Designing a minibinder against beta-1,4-galactosyltransferase

A phenylalanine on a surface loop marked this site on beta-1,4-galactosyltransferase, with a tyrosine, another phenylalanine and several polar residues on loops around it. None of these binders was made or assayed, so every structure and binding effect here is a prediction.

Target: MIFVTVGTHYQGFERLIKKMDEIAGRISDEVIMQIGFTQYEPKNAKWFRFLEREEDILELYKKSDVIVAHAGAGTLLTALSFGKPIVVVPRLKKFGEHVDDQQLELAEALESMGKAIAVYDIEKLEDALKRAMSMKFRPLKRNRKLVNFLKEYVRGLET

Starting binder, 76 residues: SKEYEKEVEEGMLSLEEYISPEQARTVKNFVDDIGKDPNVTEENLKEAAKNISKVFGVPYEKVYKVLKAMKKVFHQ

A model of the two together, with the target as the first chain:
Amino acid sequence: MIFVTVGTHYQGFERLIKKMDEIAGRISDEVIMQIGFTQYEPKNAKWFRFLEREEDILELYKKSDVIVAHAGAGTLLTALSFGKPIVVVPRLKKFGEHVDDQQLELAEALESMGKAIAVYDIEKLEDALKRAMSMKFRPLKRNRKLVNFLKEYVRGLET
Amino acid sequence: SKEYEKEVEEGMLSLEEYISPEQARTVKNFVDDIGKDPNVTEENLKEAAKNISKVFGVPYEKVYKVLKAMKKVFHQ
């Protein structure tokens, strides 16, 4: 199962959801998408916007073979805690996907640490997904530097 | 600040005429997250209000007023 999530950010993420819907129509793997405020509704995959219980979201991470996600710090921390292969697509300000380019920085950091496959050009998403699907399971080794970096990011947003 | 906190409370109660208590808690989480973000502009608040109104079936103007009040709670 492939879990796709754009988190709960109030701006939509059409670029990711539309591309993943196209891919879902060409593959046999089950795809489930959290589309949040994205207006486009997938045609080739199960989808939802928000779940009231966090436990239900966490179960999707646990059941997943690969996570395809926006580069939200909370989302990335959760995916890494389950030790799942991650394909990350940063929301970009220029496309109206986020108020700034903070997600680009997080995606670049995870890629440089070898913790995710970052996709900047959406046309490369399918190849990145295939690479992630072929990866052997590697539980997240505790990287205190990365974990602390992500926690500071989340804490900064809360203060 | 007490004035704006009360505006948020009253605004959220008015939304409960359109949505369930569970949905209202979900909307309140969005209001909190948007309100505390110092990088959110007035245009972003309008976009958020539009999206919340569309997804949850609540009046745009009520959501927009709550979002503006919450922003003042955090950045007053």

That phenylalanine was target F37, and its aromatic companions were Y10 and F50. The binder met them mainly through helices 2 and 3. Mutations below always refer to the binder.

1. F30V and N51K replaced a helix 2 ring lying against target T8, F37 and F50, and a helix 3 amide that touched F37 and hydrogen-bonded to the target backbone at Y10. The variant was predicted to bind far less tightly than the starting design. No reliable pose emerged; lost ring packing or a lost hydrogen bond could have been responsible.

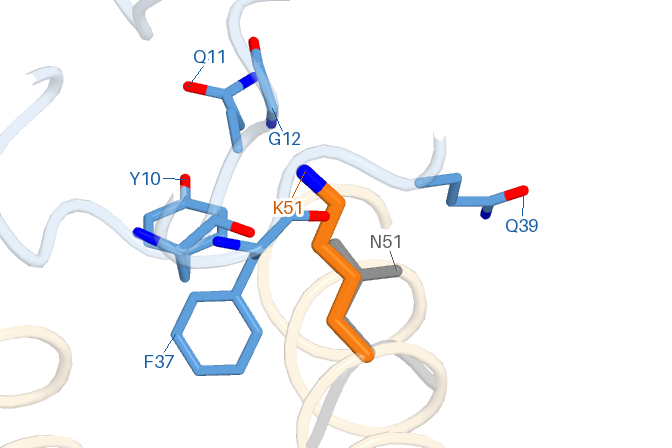
N51K laid onto the earlier pose near target Y10 and F37, with the old side chain gray, the new one orange and target residues blue. In every panel, a dashed line is a polar contact in that particular model; the discussion ignores those that don't recur across predictions.

2. K36G in helix 2 and K54E in helix 3 removed lysines that only grazed target E158 and Q39, respectively. Against the starting design, modelled binding was much weaker, with no convincing placement. Such light contacts hardly explained this, though glycine may have destabilized the helix.

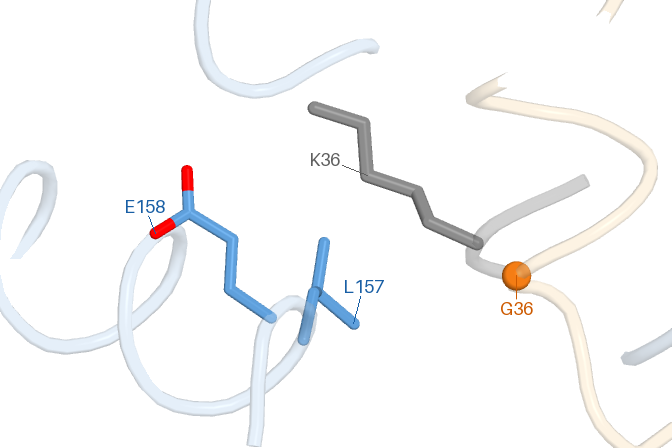
K36G beside target L157 and E158.

3. Q23S shortened a helix 2 residue brushing target E52, while V55W enlarged a helix 3 residue resting on target F37 and R49. The substitutions sharply reduced predicted affinity. The complex became uncertain, perhaps because tryptophan could not fit where valine had.

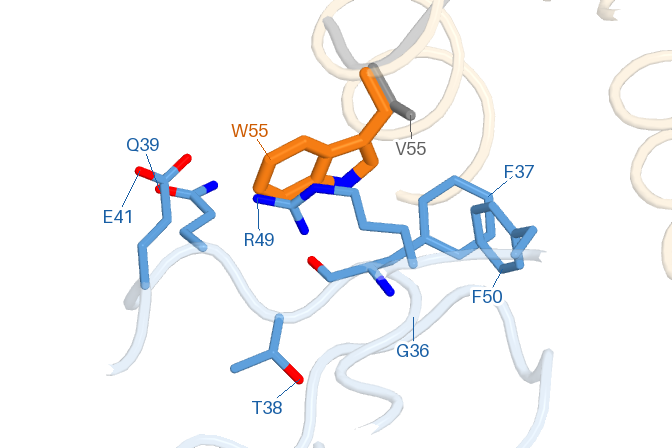
V55W laid onto the earlier pose near target F37, R49 and F50.

4. F56Y added a hydroxyl to a helix 3 ring that contacted target F37 and F50. With this mutation, computed binding went up, and it became the best design so far. The tyrosine stayed against F50 but left F37. A more polar ring may have suited the edge of the patch, but no new hydrogen bond to the target accounted for the gain.

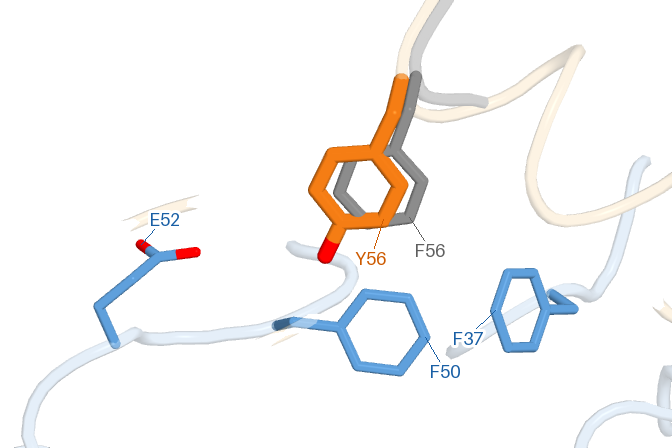
F56Y with target F37, F50 and E52.

5. F30H, I34W and I52A altered the ring over target T8, F37 and F50, a helix 2 isoleucine against target Y10, and a helix 3 isoleucine against F37. Together they greatly weakened predicted affinity relative to the F56Y design. No dependable pose remained. Crowding at Y10 or a cavity beside F37 was plausible, but the effects could not be separated.

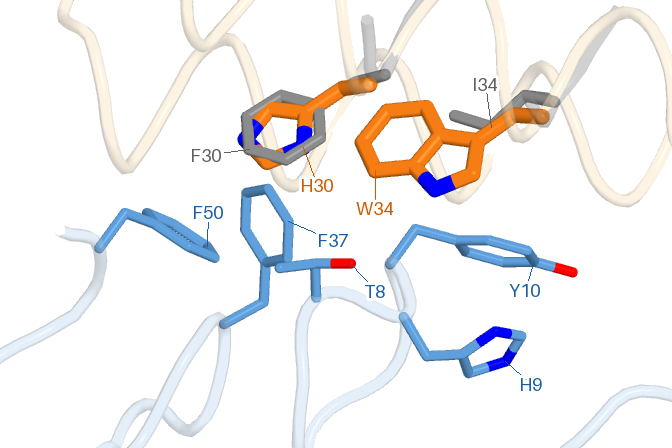
F30H and I34W among target T8, Y10, F37 and F50.

6. F30L came with E47N, exchanging the same ring and a helix 3 glutamate that lay against target Q11 and hydrogen-bonded to it. This variant was expected to bind far less tightly than the best design so far, and could not be placed reliably. Asparagine may have been too short to reach Q11.

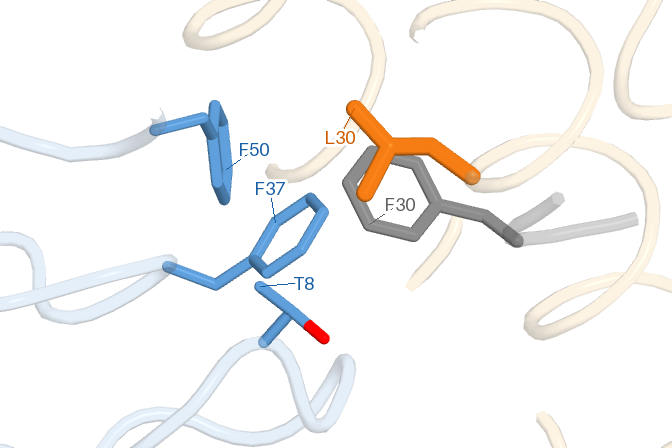
F30L near target T8, F37 and F50.

7. K36P and E47M replaced a lysine that now formed a salt bridge with target E158, and the glutamate bonded to target Q11. Beside the F56Y design, the variant was a much weaker predicted binder, with no settled pose. Proline tends to break helices and methionine is a poor hydrogen-bond partner, so either could have hurt.

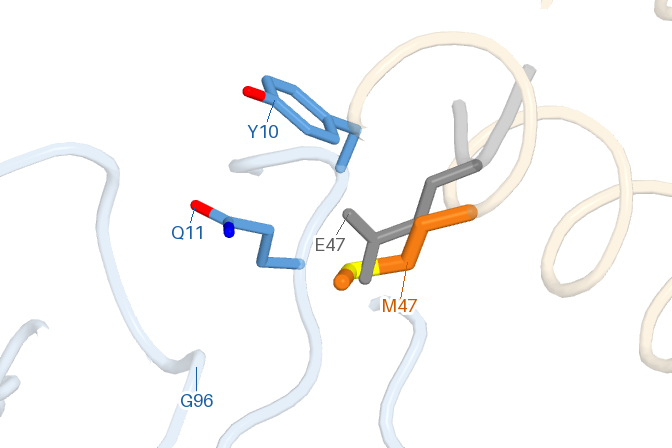
E47M near target Y10 and Q11.

8. E47N and N51D changed the helix 3 residues that hydrogen-bonded to target Q11 and the Y10 backbone. The pair steeply reduced computed affinity and left the docking uncertain. Aspartate kept asparagine's shape but could not donate a hydrogen bond, which may have compounded the shortening at position 47.

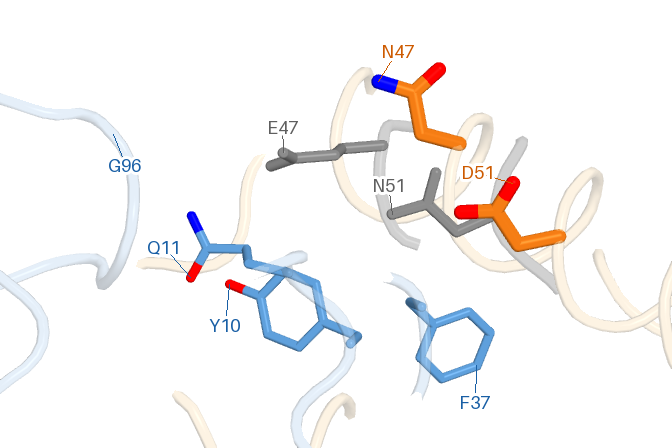
N51D and E47N near target Y10, Q11 and F37.

9. F30L alone swapped the ring against target T8, F37 and F50 for a branched aliphatic side chain. Predicted binding went down. Leucine reached only F37, and a new hydrogen bond from binder T26 to target E52 did not compensate. The flat ring probably covered this patch better. The milder loss than in design 6 suggested that E47N had done additional harm there.

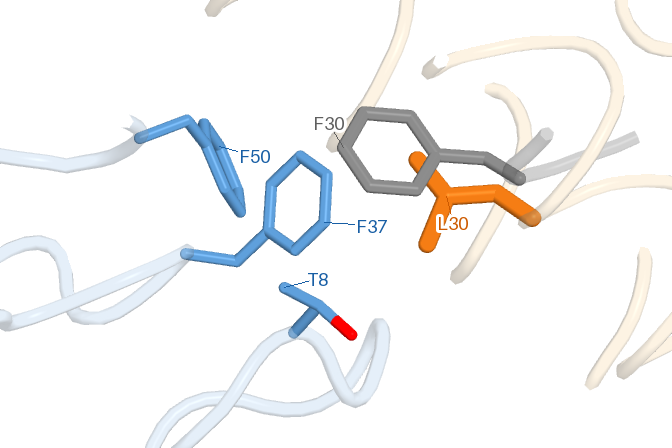
F30L with target T8, F37 and F50.

10. E22K in helix 2, with N44Q and E47R in helix 3, changed residues touching target E52, Y10 and Q11, respectively. They markedly weakened modelled affinity, leaving no credible pose. Lysine might have complemented E52, but any benefit was hidden, possibly by the bulk and reversed charge facing Q11.

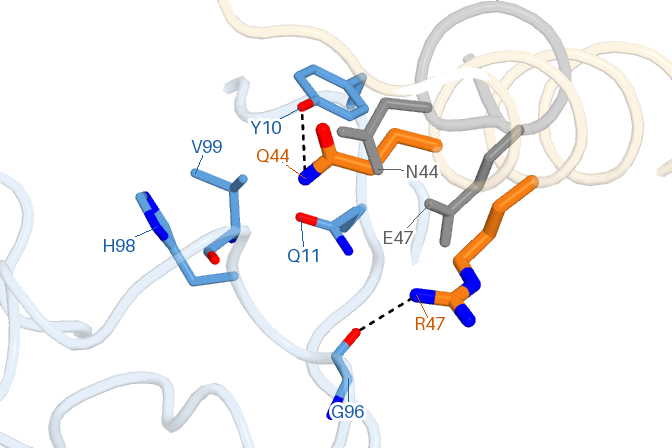
N44Q and E47R near target Y10, Q11 and V99.

11. F30Y added a hydroxyl to the ring against target T8, F37 and F50, and E47D shortened the acid bonded to target Q11. The variant was predicted to bind far less tightly than the best design so far, and its position was unresolved. Keeping a ring and a negative charge was not enough, which hinted that exact dimensions mattered at one or both positions.

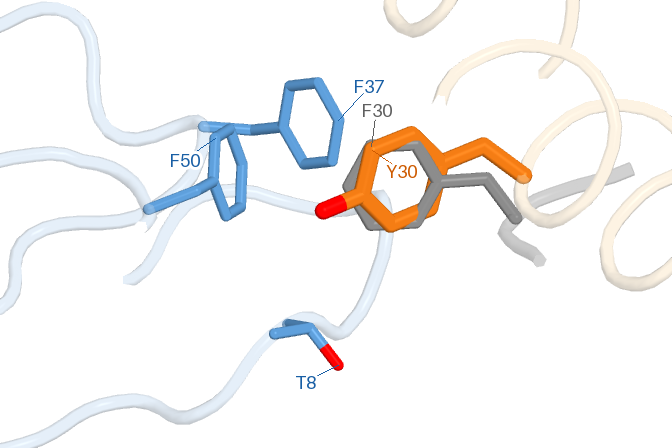
F30Y near target T8, F37 and F50.

12. I34L, E47L and A48F altered the isoleucine and helix 3 alanine against target Y10, along with the partner of target Q11. Compared with the F56Y design, computed binding was much weaker. No trustworthy complex formed. Leucine could not hydrogen-bond to Q11, and phenylalanine may have taken space that Y10 needed.

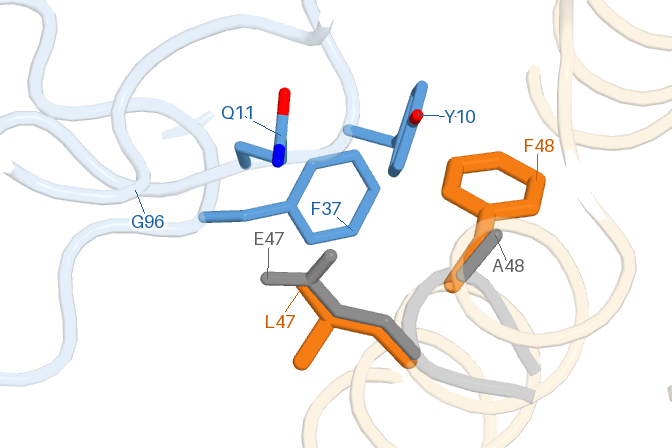
E47L and A48F laid onto the earlier pose near target Y10, Q11 and F37.

13. T26S trimmed a helix 2 residue skimming target E52, while I34V and N44S trimmed residues against target Y10. The substitutions greatly reduced predicted affinity, although a pose survived. V34 and S44 still touched Y10, but S26 had no stable contact. Binder E47 lost its packing against target Q11, Y56 left target F50, and binder E22 sat near the like-charged E52. The smaller side chains had apparently loosened the wider interface.

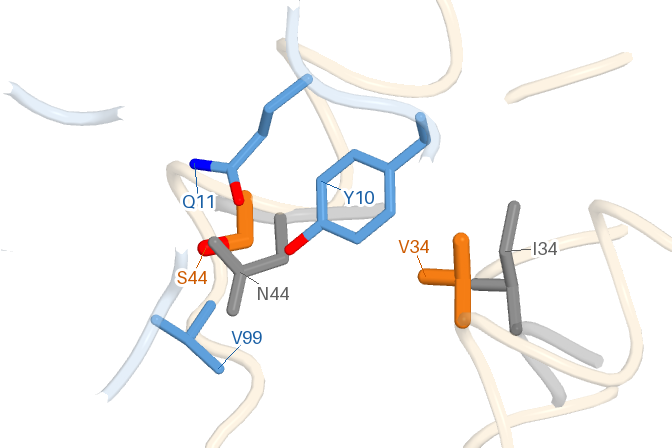
N44S and I34V near target Y10, Q11 and V99.

14. I34V, V40P and E47Q changed the isoleucine against target Y10, a loop valine just brushing that ring, and the glutamate bonded to target Q11. Modelled binding fell a long way, and no clear pose was found. Glutamine could in principle still hydrogen-bond, so lost charge, thinner packing or a stiffened loop were all possible causes.

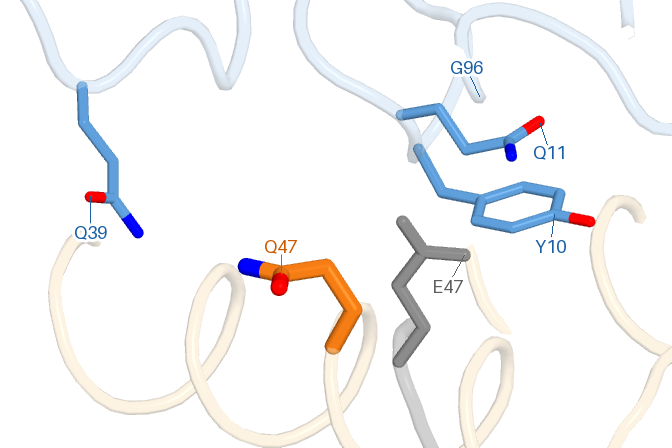
E47Q near target Y10 and Q11.

15. F30H and D33E, both in helix 2, changed the ring against target T8, F37 and F50 and lengthened an aspartate with no lasting target contact. The pair improved predicted affinity and joined F56Y in the best design so far. Histidine kept F37 and F50 but gave up T8, and E33 still had no stable partner. A compact ring evidently could fit here, pointing to the isoleucine mutations in design 5, but the contacts did not explain the gain or assign it to either mutation.

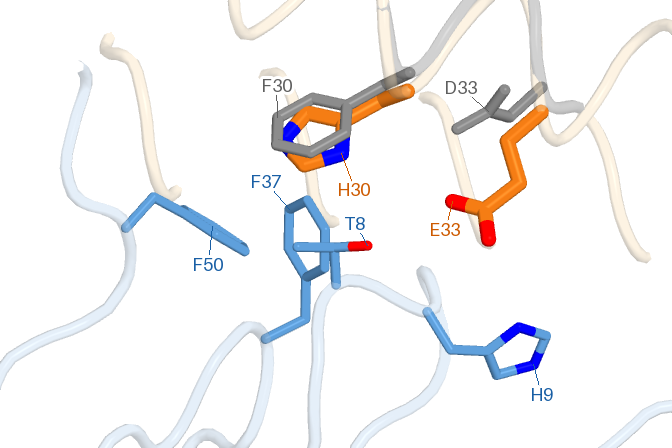
F30H and D33E near target T8, H9, F37 and F50.

16. I52K put a charge in place of the helix 3 isoleucine against target F37. The variant was expected to bind far less tightly than design 15 and had no reliable pose. This single mutation suggested that the position needed a hydrophobic side chain, to cover F37 or to support the binder's own core.

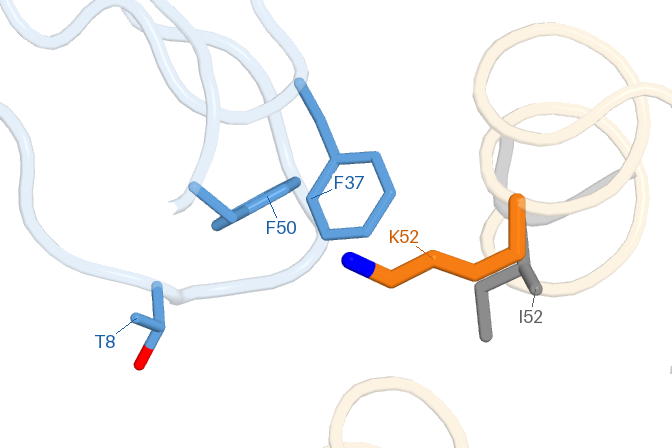
I52K laid onto the earlier pose near target T8, F37 and F50.

17. T26L, V40L and Q76N replaced a threonine grazing target F50 and E52, the loop valine grazing target Y10, and the terminal glutamine, which had no regular target contact. Against design 15, predicted binding was tighter, and all three were carried forward. L26 settled against F50 and E52, L40 reached target V99, and N76 stayed free. Binder R25 gained a salt bridge to E52, and E33 packed against and hydrogen-bonded to target T8, while binder N44 and V55 lost their packing on Y10 and F50, respectively. The leucines probably filled space at the rim, though neither was tried alone.

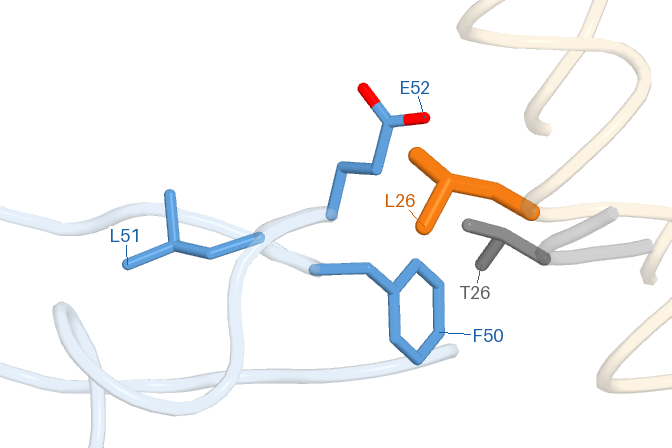
T26L beside target F50, L51 and E52.

18. R25F, H30M and E33D, all in helix 2, replaced the arginine paired with target E52, the ring against target F37 and F50, and the glutamate bonded to target T8. The substitutions sharply reduced computed affinity relative to design 17. Methionine kept both aromatic contacts, but F25 and D33 held nothing steadily. Binder L26 left F50 and K54 lost a hydrogen bond to target Q39, while binder Q23 met E52 and V55 regained F50. The missing polar links seemed the likeliest cause.

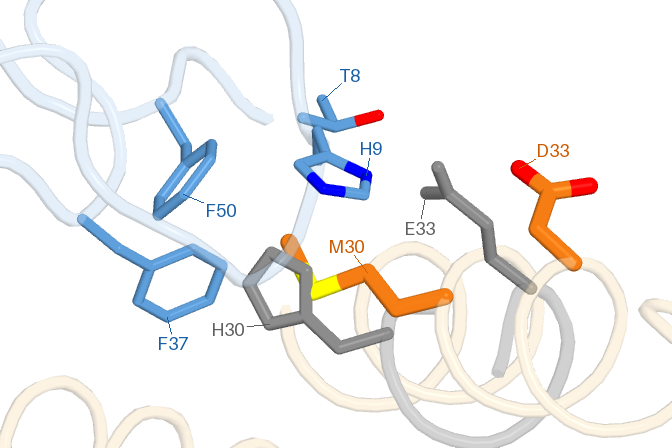
H30M and E33D near target T8, F37 and F50.

19. R25F, L40Y and N44Q changed the salt-bridge partner of target E52, the leucine against target V99, and an asparagine lightly touching target Y10 and V99. With these mutations, predicted binding went far down and the pose became uncertain. Phenylalanine again could not pair with E52, and tyrosine may have crowded V99.

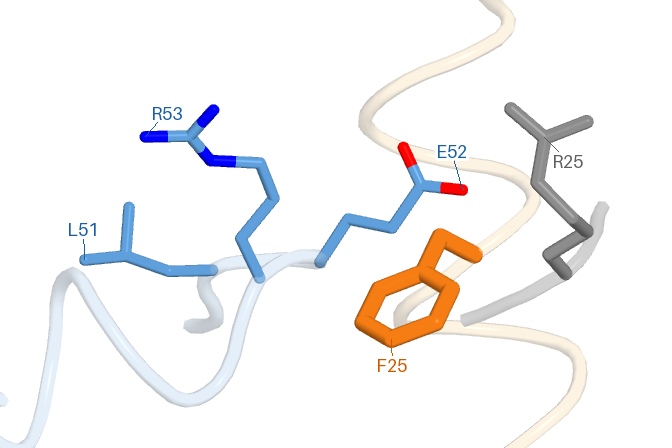
R25F laid onto the earlier pose near target L51, E52 and R53.

Design 17 was the best overall, carrying T26L, F30H, D33E, V40L, F56Y and Q76N. It was predicted to bind far better than the starting design, with a confidently modelled interface.

Final binder: SKEYEKEVEEGMLSLEEYISPEQARLVKNHVDEIGKDPNLTEENLKEAAKNISKVYGVPYEKVYKVLKAMKKVFHN

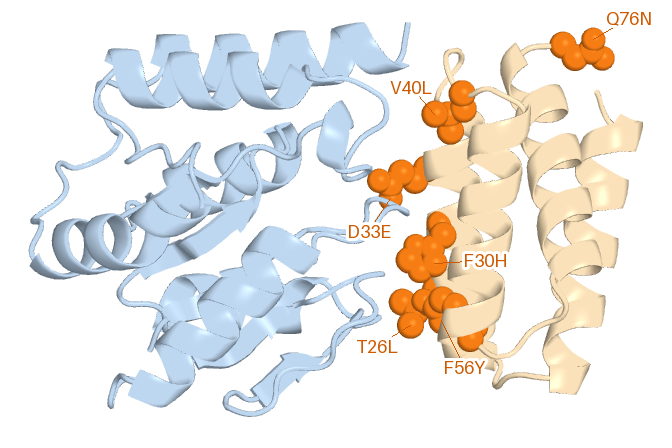
The final complex, with the target pale blue, the binder pale orange and side chains that differ from the start as orange spheres.

The predictions favored close, moderately sized packing around the target's aromatic residues. Target F37 was covered by binder I52, V55 and a compact ring at position 30, and target F50 by that ring, L26 and Y56. Target Y10 sat against binder I34 and the small A48, with L40 reaching target V99 nearby. Single mutations gave the firmest evidence: tyrosine over phenylalanine at 56, phenylalanine over leucine at 30, and isoleucine over lysine at 52.

Around that patch, the models favored polar side chains with enough reach: binder E47 to target Q11, N51 to the Y10 backbone, E33 to T8, K54 to Q39, and R25 to E52, an acid that binder E22 still faced with a like charge. Every design replacing E47 lost its pose, though each carried other mutations too. The predictions argued against a charge at 52 and, less directly, against shortened or nonpolar replacements for those polar contacts, large aromatics at 34, 40, 48 or 55, and glycine or proline in helix 2.